The binder covers a mostly helical surface of the target, an NTP pyrophosphohydrolase MazG putative catalytic core domain-containing protein from Micromonosporaceae. This surface mixes nonpolar and small polar side chains with charged ones, mainly glutamates, and ends in a positively charged loop. The binder is a helical miniprotein of 65 residues.

Target sequence: MDDSIWAAARAARSWLDAANGTGQTELTCRILKLTEEAGEASAAWIGLLGQNPRKGVTHTREDVAAELADVVFTALVAIESLGLDAQTVVGACAGKVRSRLDG

Starting binder sequence: GLSREEFVAKIREIIKEILREVKPELDEDDVEERVALSFPKMAEVFVKSGLSVEEARELLKRILR

Co-folded model of the target and the binder:
Amino acid sequence: MDDSIWAAARAARSWLDAANGTGQTELTCRILKLTEEAGEASAAWIGLLGQNPRKGVTHTREDVAAELADVVFTALVAIESLGLDAQTVVGACAGKVRSRLDG
Amino acid sequence: GLSREEFVAKIREIIKEILREVKPELDEDDVEERVALSFPKMAEVFVKSGLSVEEARELLKRILR
């Protein structure tokens, strides 16, 4: 069995399709989940920095990393939900970054 | 119906309601922080999508879990 993150994202998309369908409202939910996960990552960072003086430090580096992993995975599921191959799309993004670095 | 401003205000309160229910470990400072970090983008999408308040509520229940 393929254990890659790409295979996991395809499996998660298939599971969501079976559970919730594939209509525009469902796709909207999958896109907006990314906004939520990004907010959670920001909240974890604020907690690590201890920015709320009433609470101090409430989050660890590991908490931040876990939220960032959720952002990544949610994005891959959303790309798959658009009917595209997430590995190919992310690879194209990496190619653009590499071009700018080579300059 | 509702004006854009009234709709947006209702969405903001619904987000707080759901956060209090599904993430009871958040105190009110946390709830306000989470709304501030996510709300502007979500509200814009809901407005542009033409969803009713109740449709947005159902989606938010899934989004915020």

All structures and outcomes here are computed predictions, plausible but unverified by measurement. Each variant makes a substitution in the reference, the best binder so far, which is initially the starting sequence.

## Variant 1: L51Y

Is the L51Y variant predicted to be the better binder here?

Prediction: No, it is predicted to be comparable. Leu51, in a binder loop, has no lasting contact with the target. Tyrosine reaches target Thr28, resting against it and forming a hydrogen bond, but this brings no clear benefit and the reference stays.

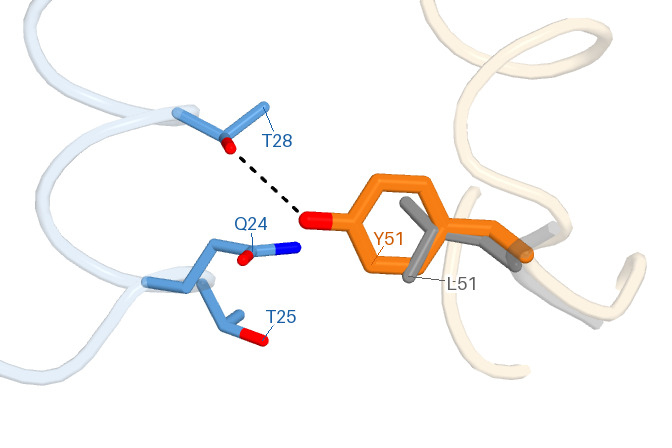
L51Y near target Gln24, Thr25 and Thr28, with the old side chain gray, the new one orange and target residues blue. Throughout, dashed lines are the polar contacts of just the one model drawn; the description keeps to bonds found in a majority of the models.

## Variant 2: R62H

How does the R62H substitution alter the interaction between binder and target?

Prediction: The modelled interaction is diminished. Arg62, on binder helix 3, forms a salt bridge with target Glu26 and lies against Asn20 and Cys29. With histidine, the binder cannot be placed reliably. A shorter, mostly neutral side chain probably cannot sustain the bridge, and arginine is kept.

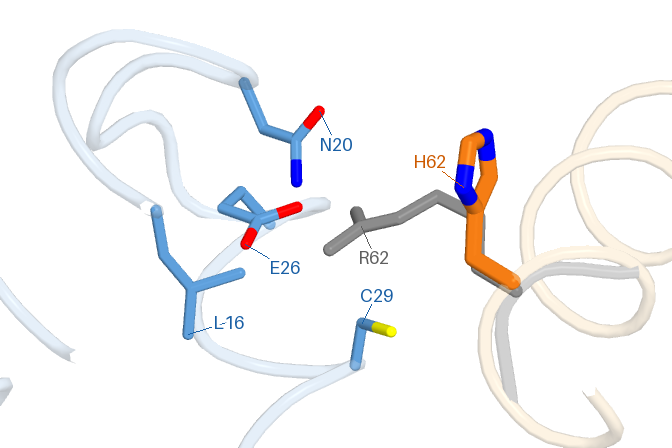
R62H with target Leu16, Asn20, Glu26 and Cys29.

## Variant 3: D29E

Up, down or flat: how does the D29E variant affect binding?

Prediction: Flat. On binder helix 2, glutamate preserves the charge of Asp29, its hydrogen bond to target Asn52 and its salt bridge with Arg54. The extra length seems tolerated, although binder Leu37 loses touch with target Gly39. Aspartate stays.

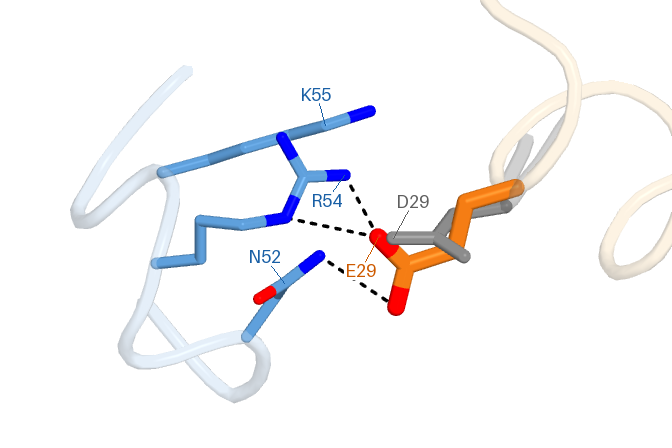
D29E with target Asn52, Arg54 and Lys55.

## Variant 4: E33M

Assume E33M is introduced. Is binding predicted to drop?

Prediction: No, it is predicted to stay level. Glu33, on binder helix 2, leans on target Ile46. Methionine suits that nonpolar neighbor and also reaches Ala43, but the added contact yields no advantage over the reference.

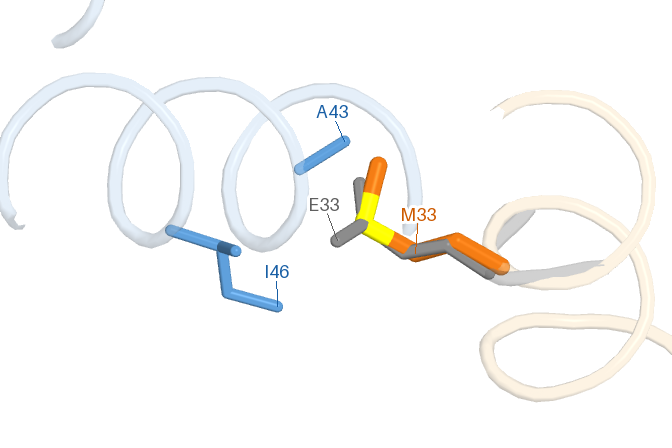
E33M with target Ala43 and Ile46.

## Variant 5: E33L

Should I prioritize E33L when choosing which binders to make?

Prediction: There is no particular reason to, as computed binding is about the same. Like methionine, leucine touches target Ala43 as well as Ile46. Making this position hydrophobic appears insufficient for a gain, and the binder keeps Glu33.

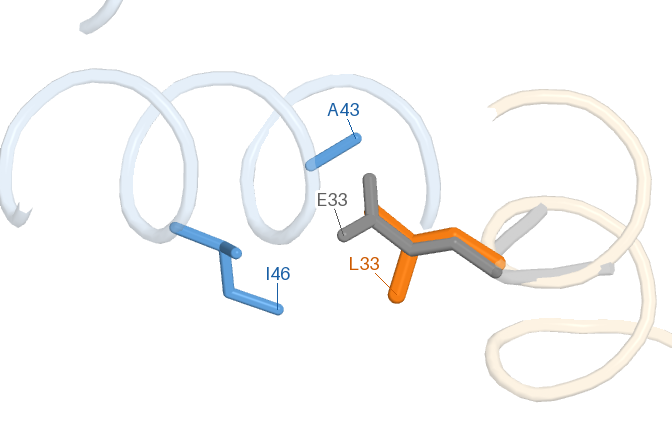
E33L with target Ala43 and Ile46.

## Variant 6: R62Y

Is the R62Y variant expected to bind better than the reference?

Prediction: No, it is expected to bind worse. No dependable bound arrangement emerges, so the new contacts are unknown. Tyrosine offers bulk without positive charge, which suggests, as histidine does, that the pairing of binder Arg62 with target Glu26 matters. Arginine remains.

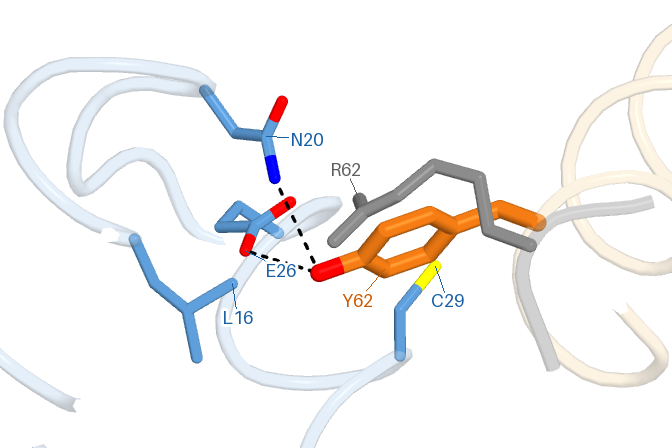
R62Y with target Leu16, Asn20, Glu26 and Cys29.

## Variant 7: F46P

What does the F46P substitution do to the interaction?

Prediction: The computed interaction is weakened. Phe46, on binder helix 2, sits against target Leu32, whereas the proline variant has no well-defined position on the target. Proline removes the aromatic ring and tends to disrupt helices, so either effect could be responsible. Phenylalanine is retained.

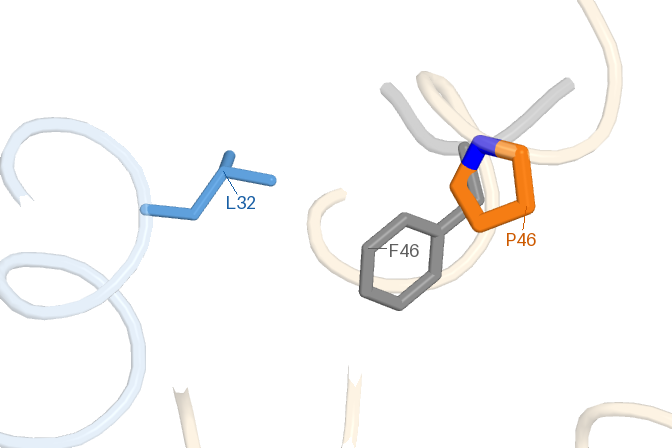
F46P with target Leu32.

## Variant 8: L59M

Does binding go up, go down or stay flat with L59M?

Prediction: Up. Leu59, on binder helix 3, contacts target Thr25 and Cys29. Methionine keeps these and adds Thr28, while binder Arg62 loses contact with target Asn20. The longer, more flexible side chain may fit better among these small residues. L59M joins the reference.

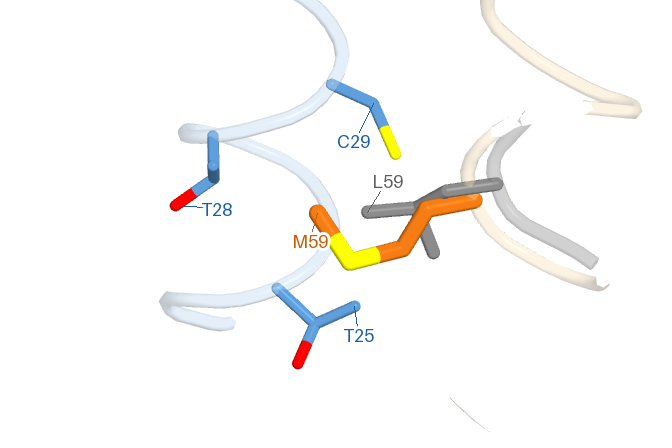
L59M with target Thr25, Thr28 and Cys29.

## Variant 9: D30V

Suppose D30V is introduced. Is binding predicted to drop?

Prediction: Yes, it is predicted to drop sharply. Asp30, on binder helix 2, forms a salt bridge with Lys55 in the target's loop. Valine cannot pair with a charge, and the binder's placement becomes uncertain. The acid probably anchors this end of the interface, and it stays.

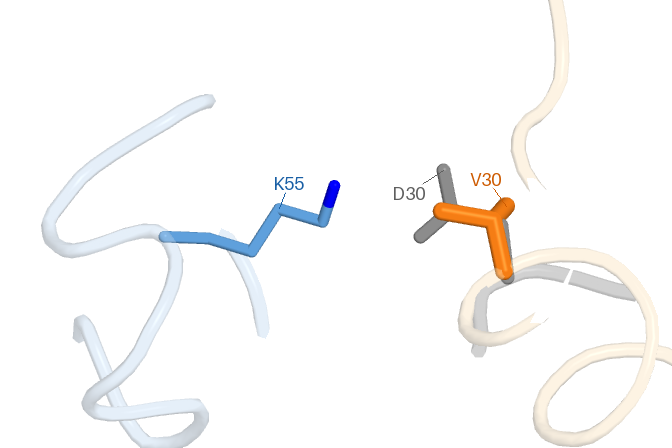
D30V with target Lys55.

## Variant 10: E33F

Does E33F deserve priority among the binders to make?

Prediction: No, deprioritize it, as predicted binding falls. Binder Glu33 rests on target Ile46, but phenylalanine gives no trustworthy complex to inspect. Since methionine and leucine are tolerated on the earlier reference, the likely problem is the large, rigid ring. Glutamate is kept.

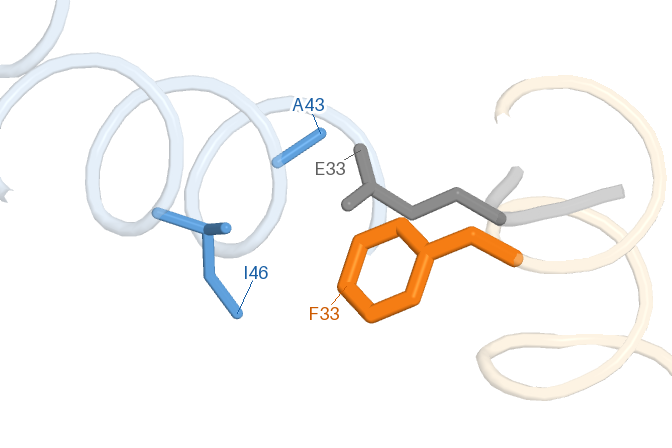
E33F with target Ala43 and Ile46.

## Variant 11: V45F

Is the V45F variant predicted to be the better binder?

Prediction: No, the two are predicted to be similar. Val45, on binder helix 2, touches target Leu32, and phenylalanine extends to Thr28 too. However, binder Phe46 parts from target Leu32, and binder Asp27 loses a salt bridge with target Arg54. Gains and losses may cancel, and valine remains.

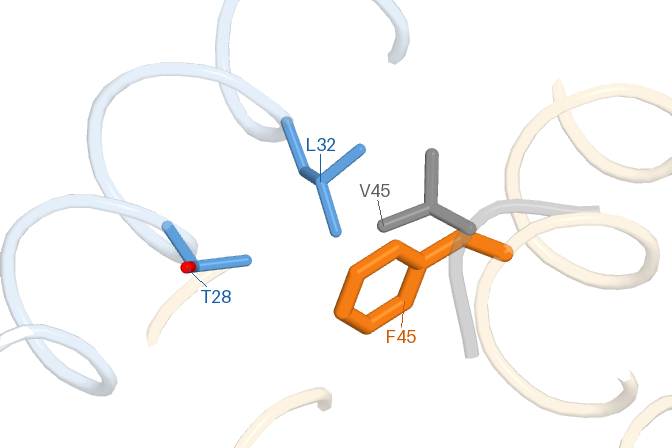
V45F with target Thr28 and Leu32.

## Variant 12: L51Y

How does L51Y alter the interaction now that the reference carries L59M?

Prediction: The modelled interaction is enhanced. Where Leu51 in the binder's loop has no persistent partner, tyrosine lies against target Thr25 and hydrogen-bonds to Thr28. Binder Arg65 also picks up a backbone hydrogen bond to target Lys33.

The same substitution makes little difference on the starting binder, so its value appears to depend on binder Met59. That residue touches the same threonines and may help seat the ring. L51Y is carried forward.

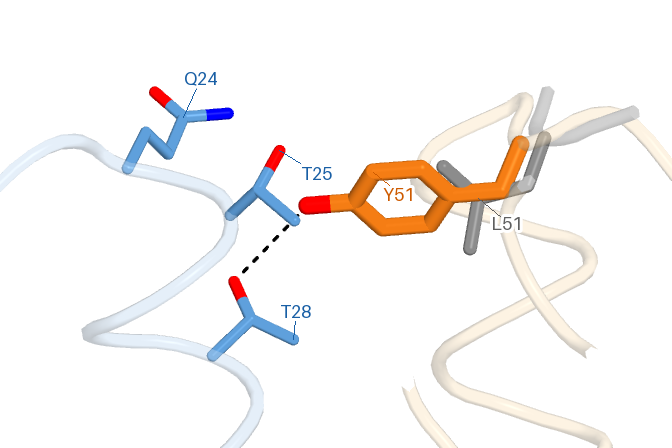
L51Y with target Gln24, Thr25 and Thr28.

## Variant 13: R65K

Up, down or flat: what does R65K do to binding?

Prediction: Flat. Arg65, the binder's last residue, makes a backbone hydrogen bond to target Lys33. Lysine preserves both the bond and the positive charge, which plausibly explains the result. The reference is unchanged.

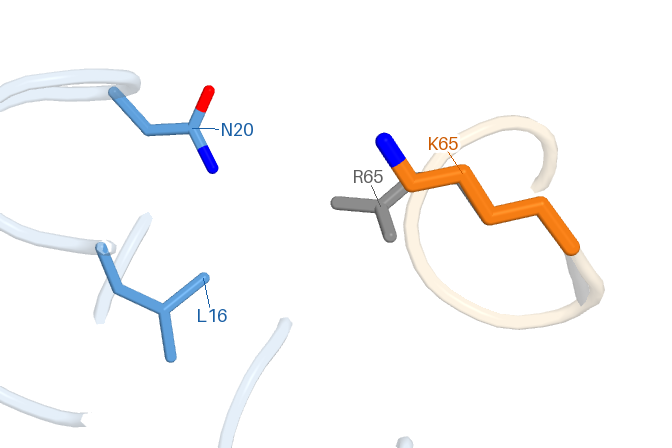
R65K with target Leu16 and Asn20.

## Variant 14: I63F

If I63F is introduced, is binding expected to drop?

Prediction: Yes, a large drop is expected. Ile63, on binder helix 3, nestles against target Cys29 and Leu32, with a backbone hydrogen bond to Lys33. Phenylalanine retains all this and also presses on Lys33, but hydrogen bonds disappear between binder Ser38 and target Glu36, and between binder Arg65 and target Lys33. The ring may crowd the site and shift its surroundings. Isoleucine stays.

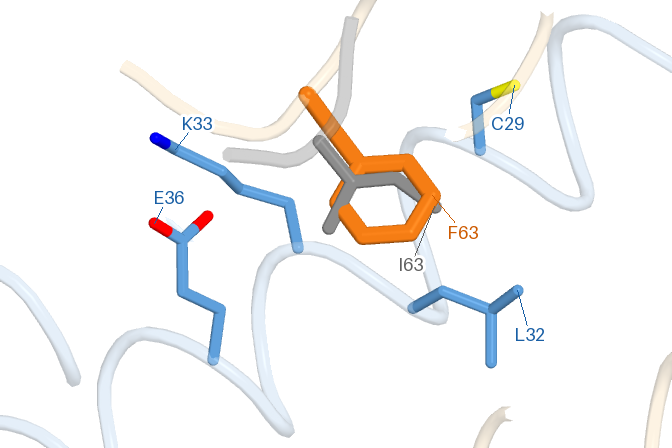
I63F with target Cys29, Leu32, Lys33 and Glu36.

## Variant 15: A56V

Should I prioritize A56V when choosing what to make?

Prediction: Yes, predicted binding rises. Neither alanine nor valine at this position on binder helix 3 stays in contact with the target, so the contacts do not explain the gain. Valine might fill space within the binder and steady its fold. A56V enters the reference.

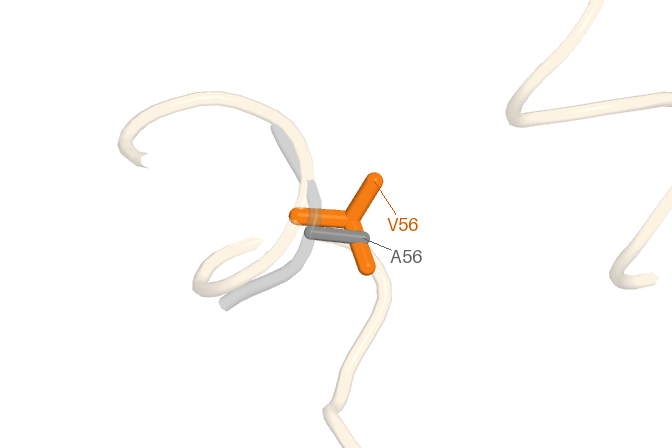
A56V, with no target residue close enough to be drawn.

## Variant 16: I63R

Is the I63R variant predicted to bind better than the reference?

Prediction: No, it is predicted to be far worse. Binder Ile63 meets target Cys29 and Leu32 and has a backbone hydrogen bond to Lys33, while arginine leaves the binding geometry unresolved. A long, charged side chain probably fits this largely nonpolar spot poorly. Together with I63F, this suggests limited room, and isoleucine is retained.

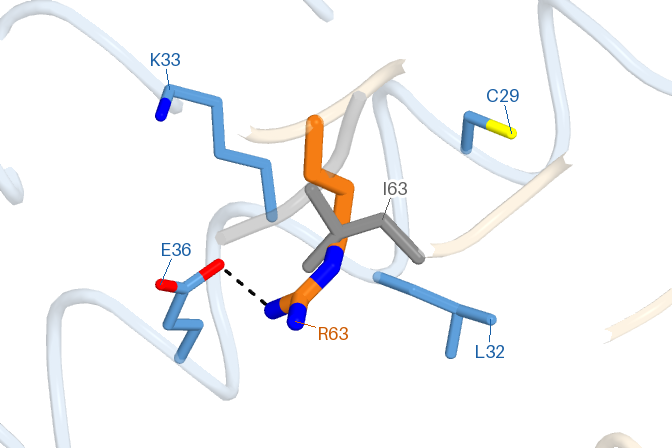
I63R with target Cys29, Leu32, Lys33 and Glu36.

## Variant 17: S49L

How does the S49L substitution change the interaction with the target?

Prediction: The computed interaction is strengthened. Ser49, on binder helix 2, makes no sustained target contact, and leucine only grazes target Thr28. Elsewhere, binder Tyr51 gains a hydrogen bond to target Gln24 and settles against Thr28, while binder Ile63 gains contact with target Glu36. Leucine may therefore act indirectly, by positioning other side chains. S49L is kept.

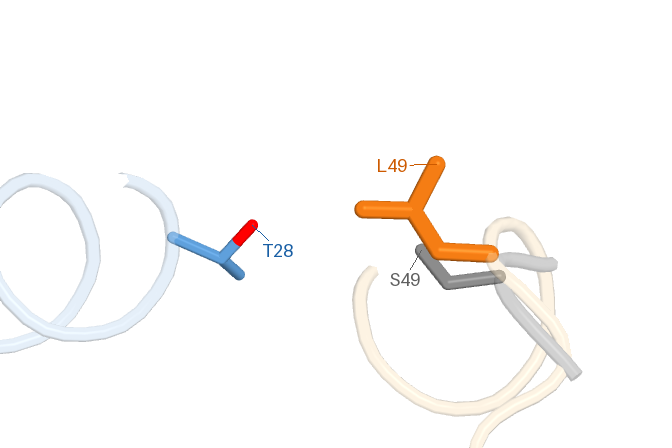
S49L with target Thr28.

## The best design

The best design overall carries S49L/L51Y/A56V/L59M. It is predicted to bind far better than the starting binder, and its interface is modelled with confidence.

Final binder sequence: GLSREEFVAKIREIIKEILREVKPELDEDDVEERVALSFPKMAEVFVKLGYSVEEVREMLKRILR

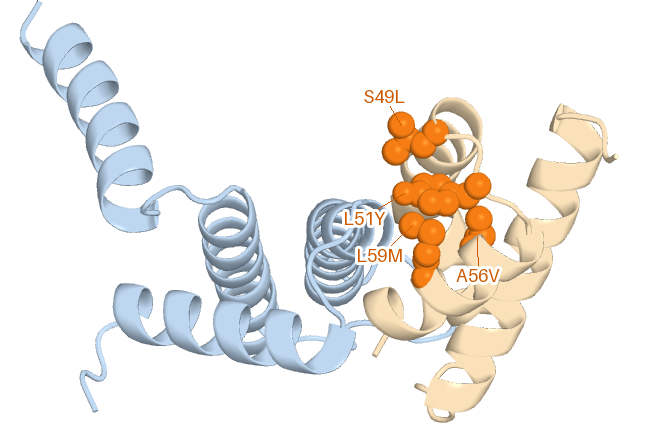
The final complex, with the target pale blue, the binder pale orange and the side chains that differ from the start as orange spheres.

## What does this target want from a binder?

The predictions favor a nonpolar center supported by matching charges. Binder Val45, Phe46 and Ile63 gather around target Leu32, binder Met42 lies on target Thr35 and Glu36, and binder Leu37 covers target Gly39, Ser42, Ala43 and Ile46. Acids at binder positions 27, 29 and 30 face target Arg54 and Lys55. Binder Arg34 pairs with target Glu36 and Glu40, and binder Arg62 with target Glu26. The roles of binder positions 27, 34, 37 and 42 rest on modelled contacts alone.

Around target Thr25 and Thr28, the predictions favor a flexible methionine at binder position 59 and, alongside it, a hydrogen-bonding tyrosine at 51. They also favor nonpolar leucine at 49 and valine at 56, despite little or no direct target contact. Binder positions 29, 33, 45 and 65 accept some substitutions without a predicted gain.

The predictions argue against removing the binder's charges at Asp30 or Arg62, placing proline at 46 or putting phenylalanine at 33. Position 63 fares best with compact, nonpolar isoleucine, and both larger replacements there carry a heavy predicted cost.